# Fitting a minibinder to a histidine phosphatase family protein

The starting design is a 65-residue minibinder that lays a strand, a helix and a loop against its target, a histidine phosphatase family protein from Pseudomonadota.

Target sequence: MLLPQRTFYFVRHGQTDWNLEGRMQGHTDIPLNANGLEQAVLAAERLHEVRIDVVVSSPLVRALKTAAVIAETHQWPLRVDTALMERTFGSYEGKLTREMRALHGLREEESISTILPPDAEQWPATKARAAAAVDFWLRALPDQSILFVGHGAFFRALYEVLGGPRMEAANAVPYRFVPVDAGWKLEVV

Starting design: KIYFIEPEDLKVLLELIDRLEEESAKRGKIFPASEENLDKLVEFLKESKDKSEEAVEEFVKRFLK

The predicted pose of the binder on its target:
């Protein structure tokens, strides 16, 4: 899928206690911890020089609260789109990623996706959903600058679709996706 | 499904989230993100004439019931 060749922004939600513990969150609606809320405030400050016309957020509370803090700071309109939800990890939600990798004998370079249960969203579906969600908003709002607020696996899936390397977004760090001749450039804002 | 929240409702949205998180923690529950729950939250933001702290608290108690 070829996305519209326009700059857009992405923030992964602020820190939660399950981030600190290394637990798979998915659709389990873990809230921001105190540090995560501070991170959201800092993200809003980092965006003060950036033109954003609309914030589009996952409904999961950790993303929604991050987005609401940013949007409220700047008085930007907020849209909530269930298509931006994190990948579900199914029955593995709440489990420690390190323990599940060890249990299944995964090497450091091997993806957790190879051992997720059948009730988890499979990686091709995550990629398709992430691409379709961003494609929809970029086409629906062709003249607007969009900030997406979402999740780690969603970001990795999106960036892979755009031809990027495997990379984990830092919590509440604003990223800019800039189209270039050879694909996409990812910048920290 | 897509929900629209306008700038003037963002402070009330943040208060709703804060109260929902507090009440969920007291009850030992996780705040569920579902279409039904989002529908209710957005309906309160758009249609409630009373957005006082008391109205927010009453909504949150019913929401988590």
């Amino acid at each position: 899928m070829l996305l519209p060749q326009r700059t857009f922004y992405f923030v992964r939600h602020g820190q939660t206690d399950w981030n600190l513990e290394g637990r798979m969150q998915g659709h389990t609606d873990i809230p921001l911890n105190a540090n995560g809320l501070e991170q959201a405030v800092l993200a809003a400050e980092r965006l003060h020089e950036v033109r954003i016309d609309v914030v589009v957020s996952s409904p999961l509370v950790r993303a929604l609260k991050t987005a609401a803090v940013i949007a409220e700071t700047h008085q930007w309109p907020l849209r909530v789109d269930t298509a931006l939800m994190e990948r579900t990890f199914g029955s593995y939600e709440g489990k420690l990623t390190r323990e599940m990798r060890a249990l299944h004998g995964l090497r450091e370079e091997e993806s957790i996706s190879t051992i997720l249960p059948p009730d988890a969203e499979q990686w091709p579906a995550t990629k398709a959903r992430a691409a379709a969600a961003v494609d929809f908003w970029l086409r629906a709002l062709p003249d607007q600058s969009i900030l997406f607020v979402g999740h780690g696996a969603f970001f990795r899936a999106l960036y892979e679709v755009l031809g990027g390397p495997r990379m984990e977004a830092a919590n509440a760090v604003p990223y800019r996706f800039v189209p270039v001749d050879a694909g996409w450039k990812l910048e920290v804002v | 499904k897509i929900y629209f929240i306008e700038p003037e409702d963002l402070k009330v949205l943040l208060e709703l989230i804060d109260r929902l998180e507090e009440e969920s923690a007291k009850r030992g529950k996780i705040f569920p993100a579902s279409e039904e729950n989002l529908d209710k939250l957005v309906e309160f933001l758009k249609e409630s004439k009373d957005k006082s702290e008391e109205a927010v608290e009453e909504f949150v108690k019913r929401f988590l019931k």

The binder's opening strand pairs with the target backbone at Leu78, Val80 and Thr82. Its first helix covers the target helix from Leu64 to Glu72, and the following loop reaches target Asp29, Pro59 and Val61. All structures and binding effects here are computed, not measured. Each candidate mutates the best design so far, called the reference.

## K11L and L13D

Problem: Binder Lys11 rests against target Glu72, while Leu13, also in the first helix, grazes target Ala68 and Leu78. How do K11L and L13D affect binding strength?

Solution: Predicted strength falls sharply, and no reliable pose emerges. A charged aspartate beside nonpolar residues is a plausible cause.

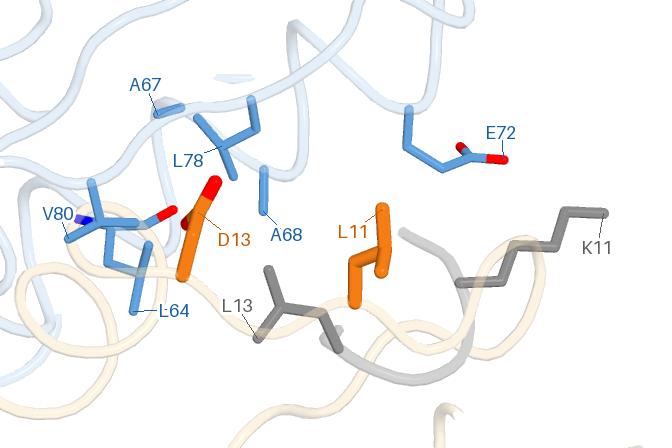
K11L and L13D overlaid on the earlier pose near target Ala68, Glu72 and Leu78, with old side chains gray, new ones orange and target residues blue. In every panel, a dashed line is a polar contact in that particular model; some don't hold up in repeat predictions, and the text doesn't count them.

## I5L, A33L and K51E

Problem: Binder Ile5 pairs with target Leu78, loop residue Ala33 meets target Asp29, Pro59 and Leu60, and binder Lys51 makes no lasting contact. Do I5L, A33L and K51E favor or disfavor complex formation?

Solution: Neither; predicted formation is about the same, and the reference stays. Both leucines keep the backbone hydrogen bonds, which may explain the tolerance. Leu5 adds one to target Arg79, and Leu33 shifts its packing to target Val61.

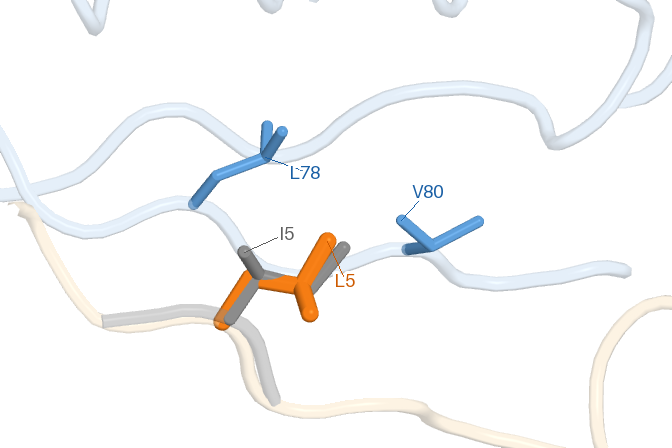
I5L beside target Leu78 and Val80.

## K1R, L14A and A33P

Problem: Binder Lys1 and Ala33 make backbone hydrogen bonds to target Thr82 and Asp29, respectively. In the helix, Leu14 covers target Ala68, Val69 and Glu72. What is the expected effect of K1R, L14A and A33P?

Solution: They are expected to diminish binding. Arg1 preserves its bonds, but Ala14 only brushes target Lys65, and Pro33, lacking an amide hydrogen, loses its bond. Either loss could contribute.

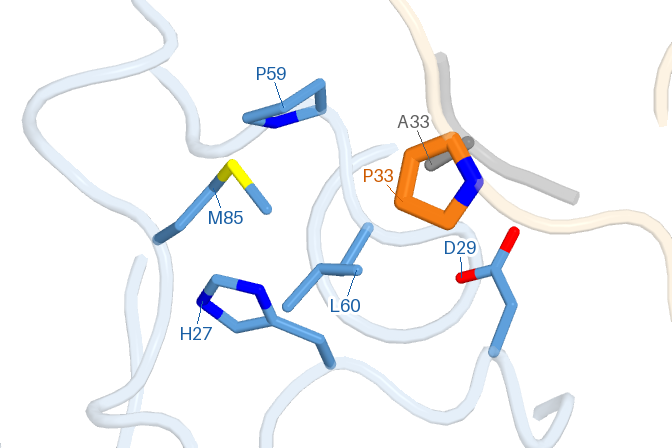
A33P near target Asp29, Pro59 and Leu60.

## K1N and I5W

Problem: Binder Lys1 and Ile5 pair with target Thr82 and Leu78. Would K1N and I5W tighten or loosen the grip?

Solution: They loosen the modelled grip greatly. The pairing survives and Trp5 also reaches target Val80, so the contacts offer no explanation. The indole may be too bulky here.

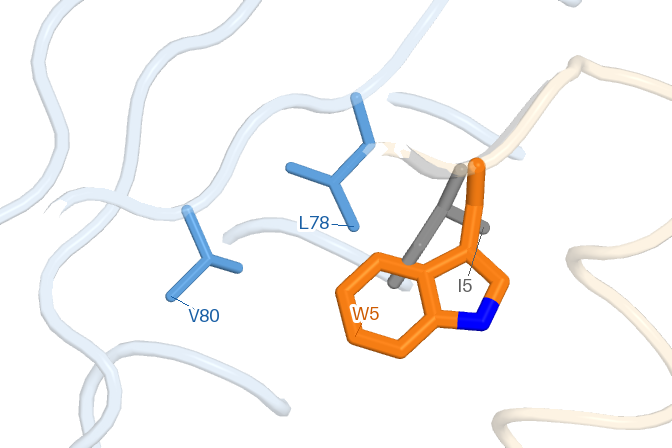
I5W beside target Leu78 and Val80.

## E21Q and P32A

Problem: In the binder helix, Glu21 lies against target Pro31 and forms a salt bridge with target Lys65. Binder Pro32 skims target Asp29. Are E21Q and P32A good or bad news for binding?

Solution: Good news: predicted binding rises, and this candidate becomes the reference. Gln21 only grazes target Pro31, Val61 and Lys65, Ala32 still skims target Asp29, and binder Ala33 leaves target Leu60. These lighter contacts do not explain the gain.

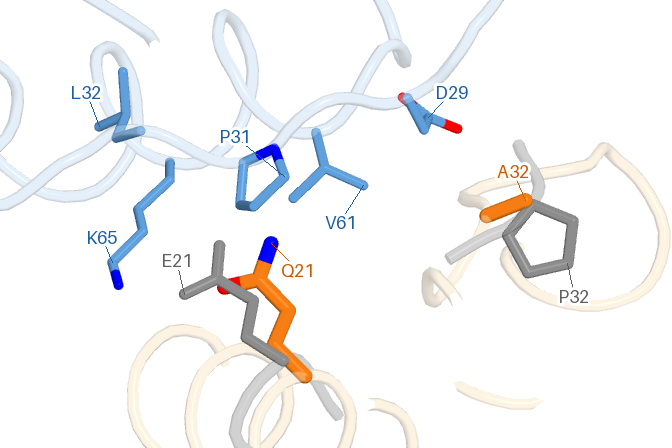
E21Q and P32A near target Asp29, Pro31 and Lys65.

## F4L, I17F and F31L

Problem: In the binder, strand residue Phe4 touches target Arg79, helix residue Ile17 meets target Leu64 and Lys65, and loop residue Phe31 covers target Val61. Are F4L, I17F and F31L tolerated without loss of affinity?

Solution: No, much predicted affinity is lost. Leu4 keeps its contact and Phe17 reaches target Val61, but Leu31 leaves that valine, and binder Ala33 loses its bond to target Asp29. The loop may be unseated.

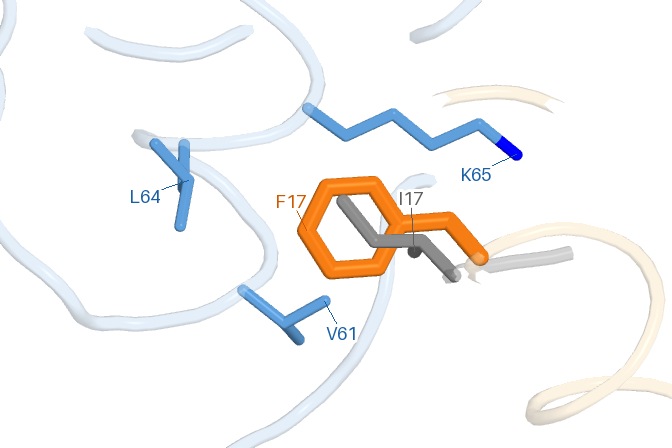
I17F near target Val61, Leu64 and Lys65.

## I17W and A33Y

Problem: Binder Ile17 sits on target Leu64 and Lys65, and Ala33 bonds to target Asp29. What impact do I17W and A33Y have on binding strength?

Solution: Computed strength decreases greatly. Trp17 meets target Val61 and Leu64, and Tyr33 adds target Pro59, Leu60 and Met85. However, binder Ile30, Phe31 and Leu38 lose their packing, suggesting that the large rings displace their neighbors.

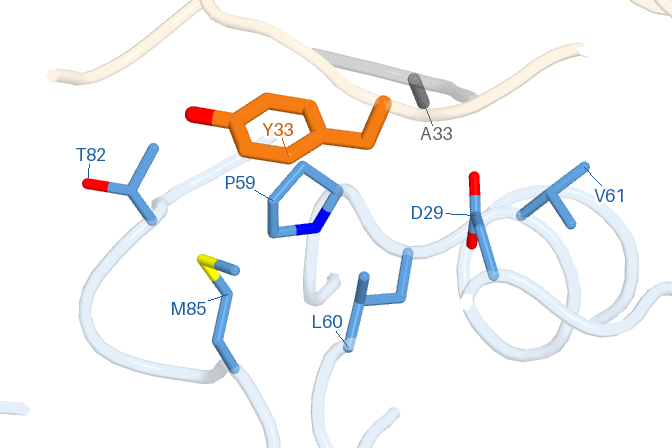
A33Y near target Asp29, Pro59, Leu60 and Met85.

## I2S, K11L and D18S

Problem: On the binder strand, Ile2 contacts target Asp81, Phe136 and Trp137. On its helix, Lys11 touches target Glu72 and Asp18 forms a salt bridge with target Lys65. Is complex formation favored or disfavored by I2S, K11L and D18S?

Solution: Neither, by prediction, so the reference stands. Ser2 retains only target Asp81, Leu11 keeps its contact, and binder Glu6 loses its salt bridge to target Arg79. New hydrogen bonds from binder Ser18 and Gln21 to target Lys65 may compensate.

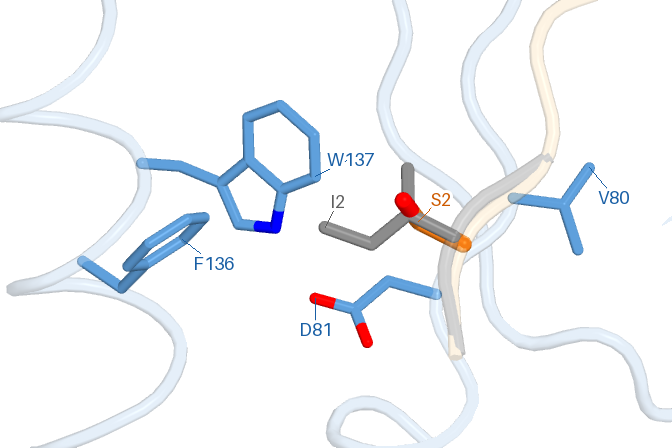
I2S near target Asp81, Phe136 and Trp137.

## F4L, L14F and I30V

Problem: Binder Phe4 touches target Arg79, Leu14 covers target Ala68, Val69 and Glu72, and loop residue Ile30 meets target Asp29. What effect is expected from F4L, L14F and I30V?

Solution: Binding is expected to diminish greatly. Leu4 and Val30 keep their partners, while Phe14 moves onto target Leu37, Lys65 and Val69. Binder Glu6 and Lys11 lose contacts, perhaps because the rigid ring shifts the helix.

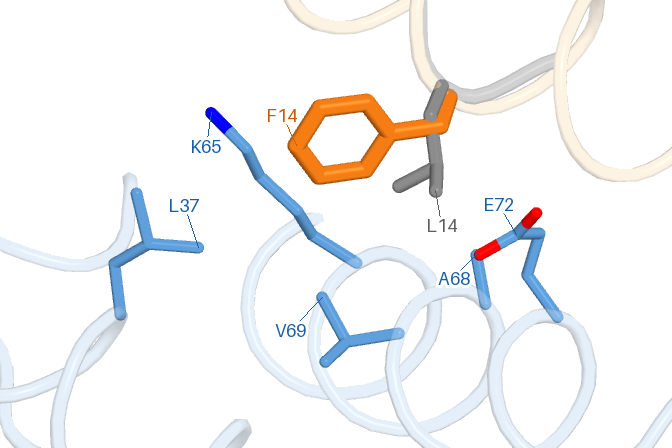
L14F near target Leu37, Lys65 and Val69.

## Y3W, A33G and S34T

Problem: On the binder strand, Tyr3 pairs with target Val80. In the loop, Ala33 bonds to target Asp29, while binder Ser34 has no steady partner. Would Y3W, A33G and S34T tighten or loosen the grip?

Solution: They tighten the predicted grip, giving a new reference. Trp3 keeps the pairing and spreads across target Val80 and Thr82, Gly33 keeps its bond, and Thr34 stays free. The broader ring may help, though its effect is not isolated.

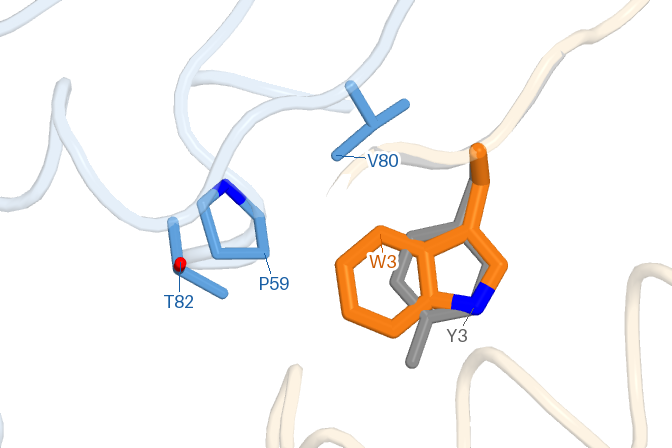
Y3W near target Pro59, Val80 and Thr82.

## I5V and L14R

Problem: Binder Ile5 lies on target Leu78, and Leu14 on target Ala68, Val69 and Glu72. Are I5V and L14R good or bad news?

Solution: The predicted news is neutral, and neither is kept. Val5 preserves its contacts, and Arg14 adds a salt bridge to target Glu72. Arginine's flexible hydrocarbon stem probably stands in for leucine, touching the same three residues.

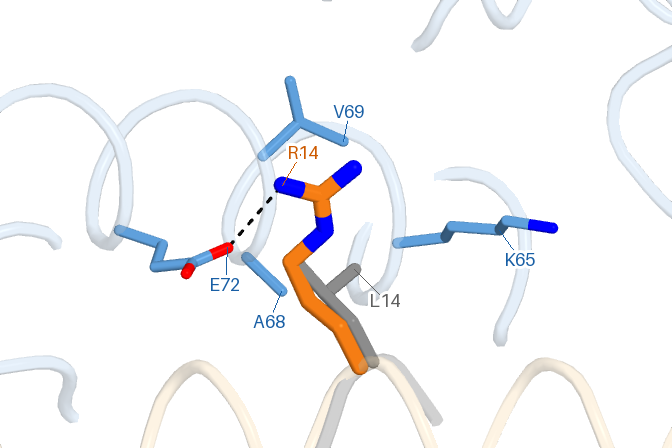
L14R near target Ala68, Val69 and Glu72.

## I2L, F4S and L13I

Problem: Binder Ile2 meets target Asp81, Phe136 and Trp137, Phe4 touches target Arg79, and Leu13 grazes target Ala68 and Leu78. Are I2L, F4S and L13I tolerated without loss of affinity?

Solution: Yes, with predicted affinity about unchanged; the reference stays. Leu2 keeps all three partners, Ile13 brushes target Ala68, and Ser4 both touches and hydrogen-bonds to target Arg79. Position 4 apparently needs no ring.

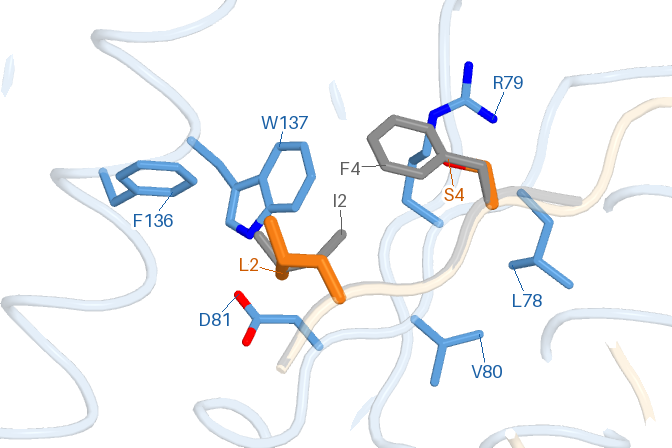
I2L and F4S near target Arg79, Asp81, Phe136 and Trp137.

## I30V and F31L

Problem: Binder Ile30 and Phe31 rest on target Asp29 and Val61, respectively. How do I30V and F31L change binding strength?

Solution: Predicted strength drops steeply. Both smaller residues lose contact, and binder Gly33 loses its hydrogen bond, although Thr34 now reaches target Asp29 and Pro59. The original side chains probably hold the loop in place.

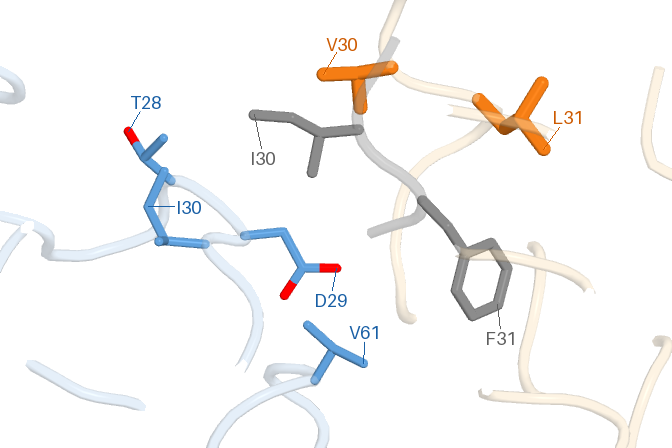
I30V and F31L near target Asp29 and Val61.

## L14A and D18P

Problem: Binder Leu14 covers target Ala68, Val69 and Glu72, and Asp18 pairs its charge with target Lys65. Do L14A and D18P favor or disfavor complex formation?

Solution: Formation is predicted to be disfavored. Ala14 trades its packing for a backbone hydrogen bond to target Lys65, which Pro18 hardly reaches. Lost packing and proline's tendency to disrupt helices may both matter.

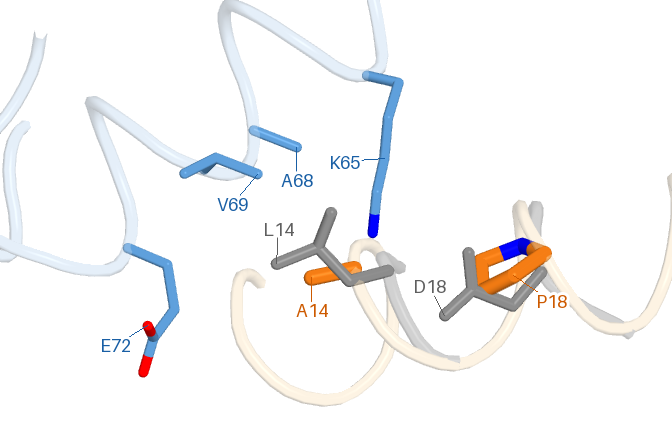
L14A and D18P near target Lys65, Ala68, Val69 and Glu72.

## L38F and D39E

Problem: In the binder's second helix, Leu38 touches target Pro59, while Asp39 has no lasting contact. What is the expected effect of L38F and D39E?

Solution: They are expected to diminish binding. Phe38 moves to target Leu64 and Val80, binder Glu35 reaches target Thr82, and Glu39 stays free. The ring may seat this helix less well.

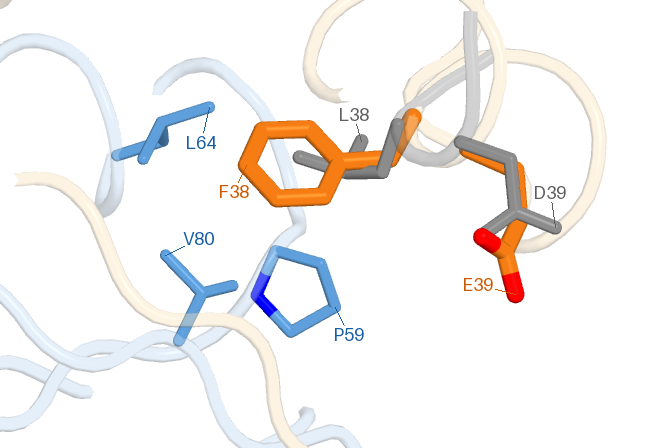
L38F and D39E with target Pro59, Leu64 and Val80.

## What this target wants

The best design carries Y3W, E21Q, P32A, A33G and S34T. It has a confidently modelled interface and is predicted to bind far better than the start.

Final design: KIWFIEPEDLKVLLELIDRLQEESAKRGKIFAGTEENLDKLVEFLKESKDKSEEAVEEFVKRFLK

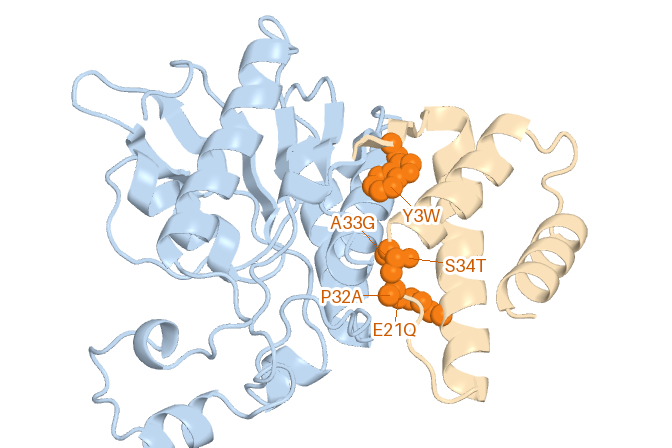
The final complex, with the target pale blue, the binder pale orange and mutated side chains as orange spheres.

The predictions favor a binder strand paired with target Leu78, Val80 and Thr82, bearing a broad aromatic at position 3 and a modest aliphatic side chain at 5. Positions 2 and 4 are more forgiving. In the helix, they favor leucine or a long flexible side chain at 14, isoleucine at 17 and a polar partner for target Lys65 at 18. Binder Gln21 and Ala32 are favored as a pair. Beyond the helix, binder Ile30, Phe31 and Leu38 suit target Asp29, Val61 and Pro59, alongside a backbone hydrogen bond from position 33.

Because the mutations come in groups, individual blame is uncertain. Still, the predictions argue against large rings at binder positions 5, 14, 17 and 38, aspartate at 13, alanine at 14, proline at 18 or 33, and trimming Phe31 to leucine.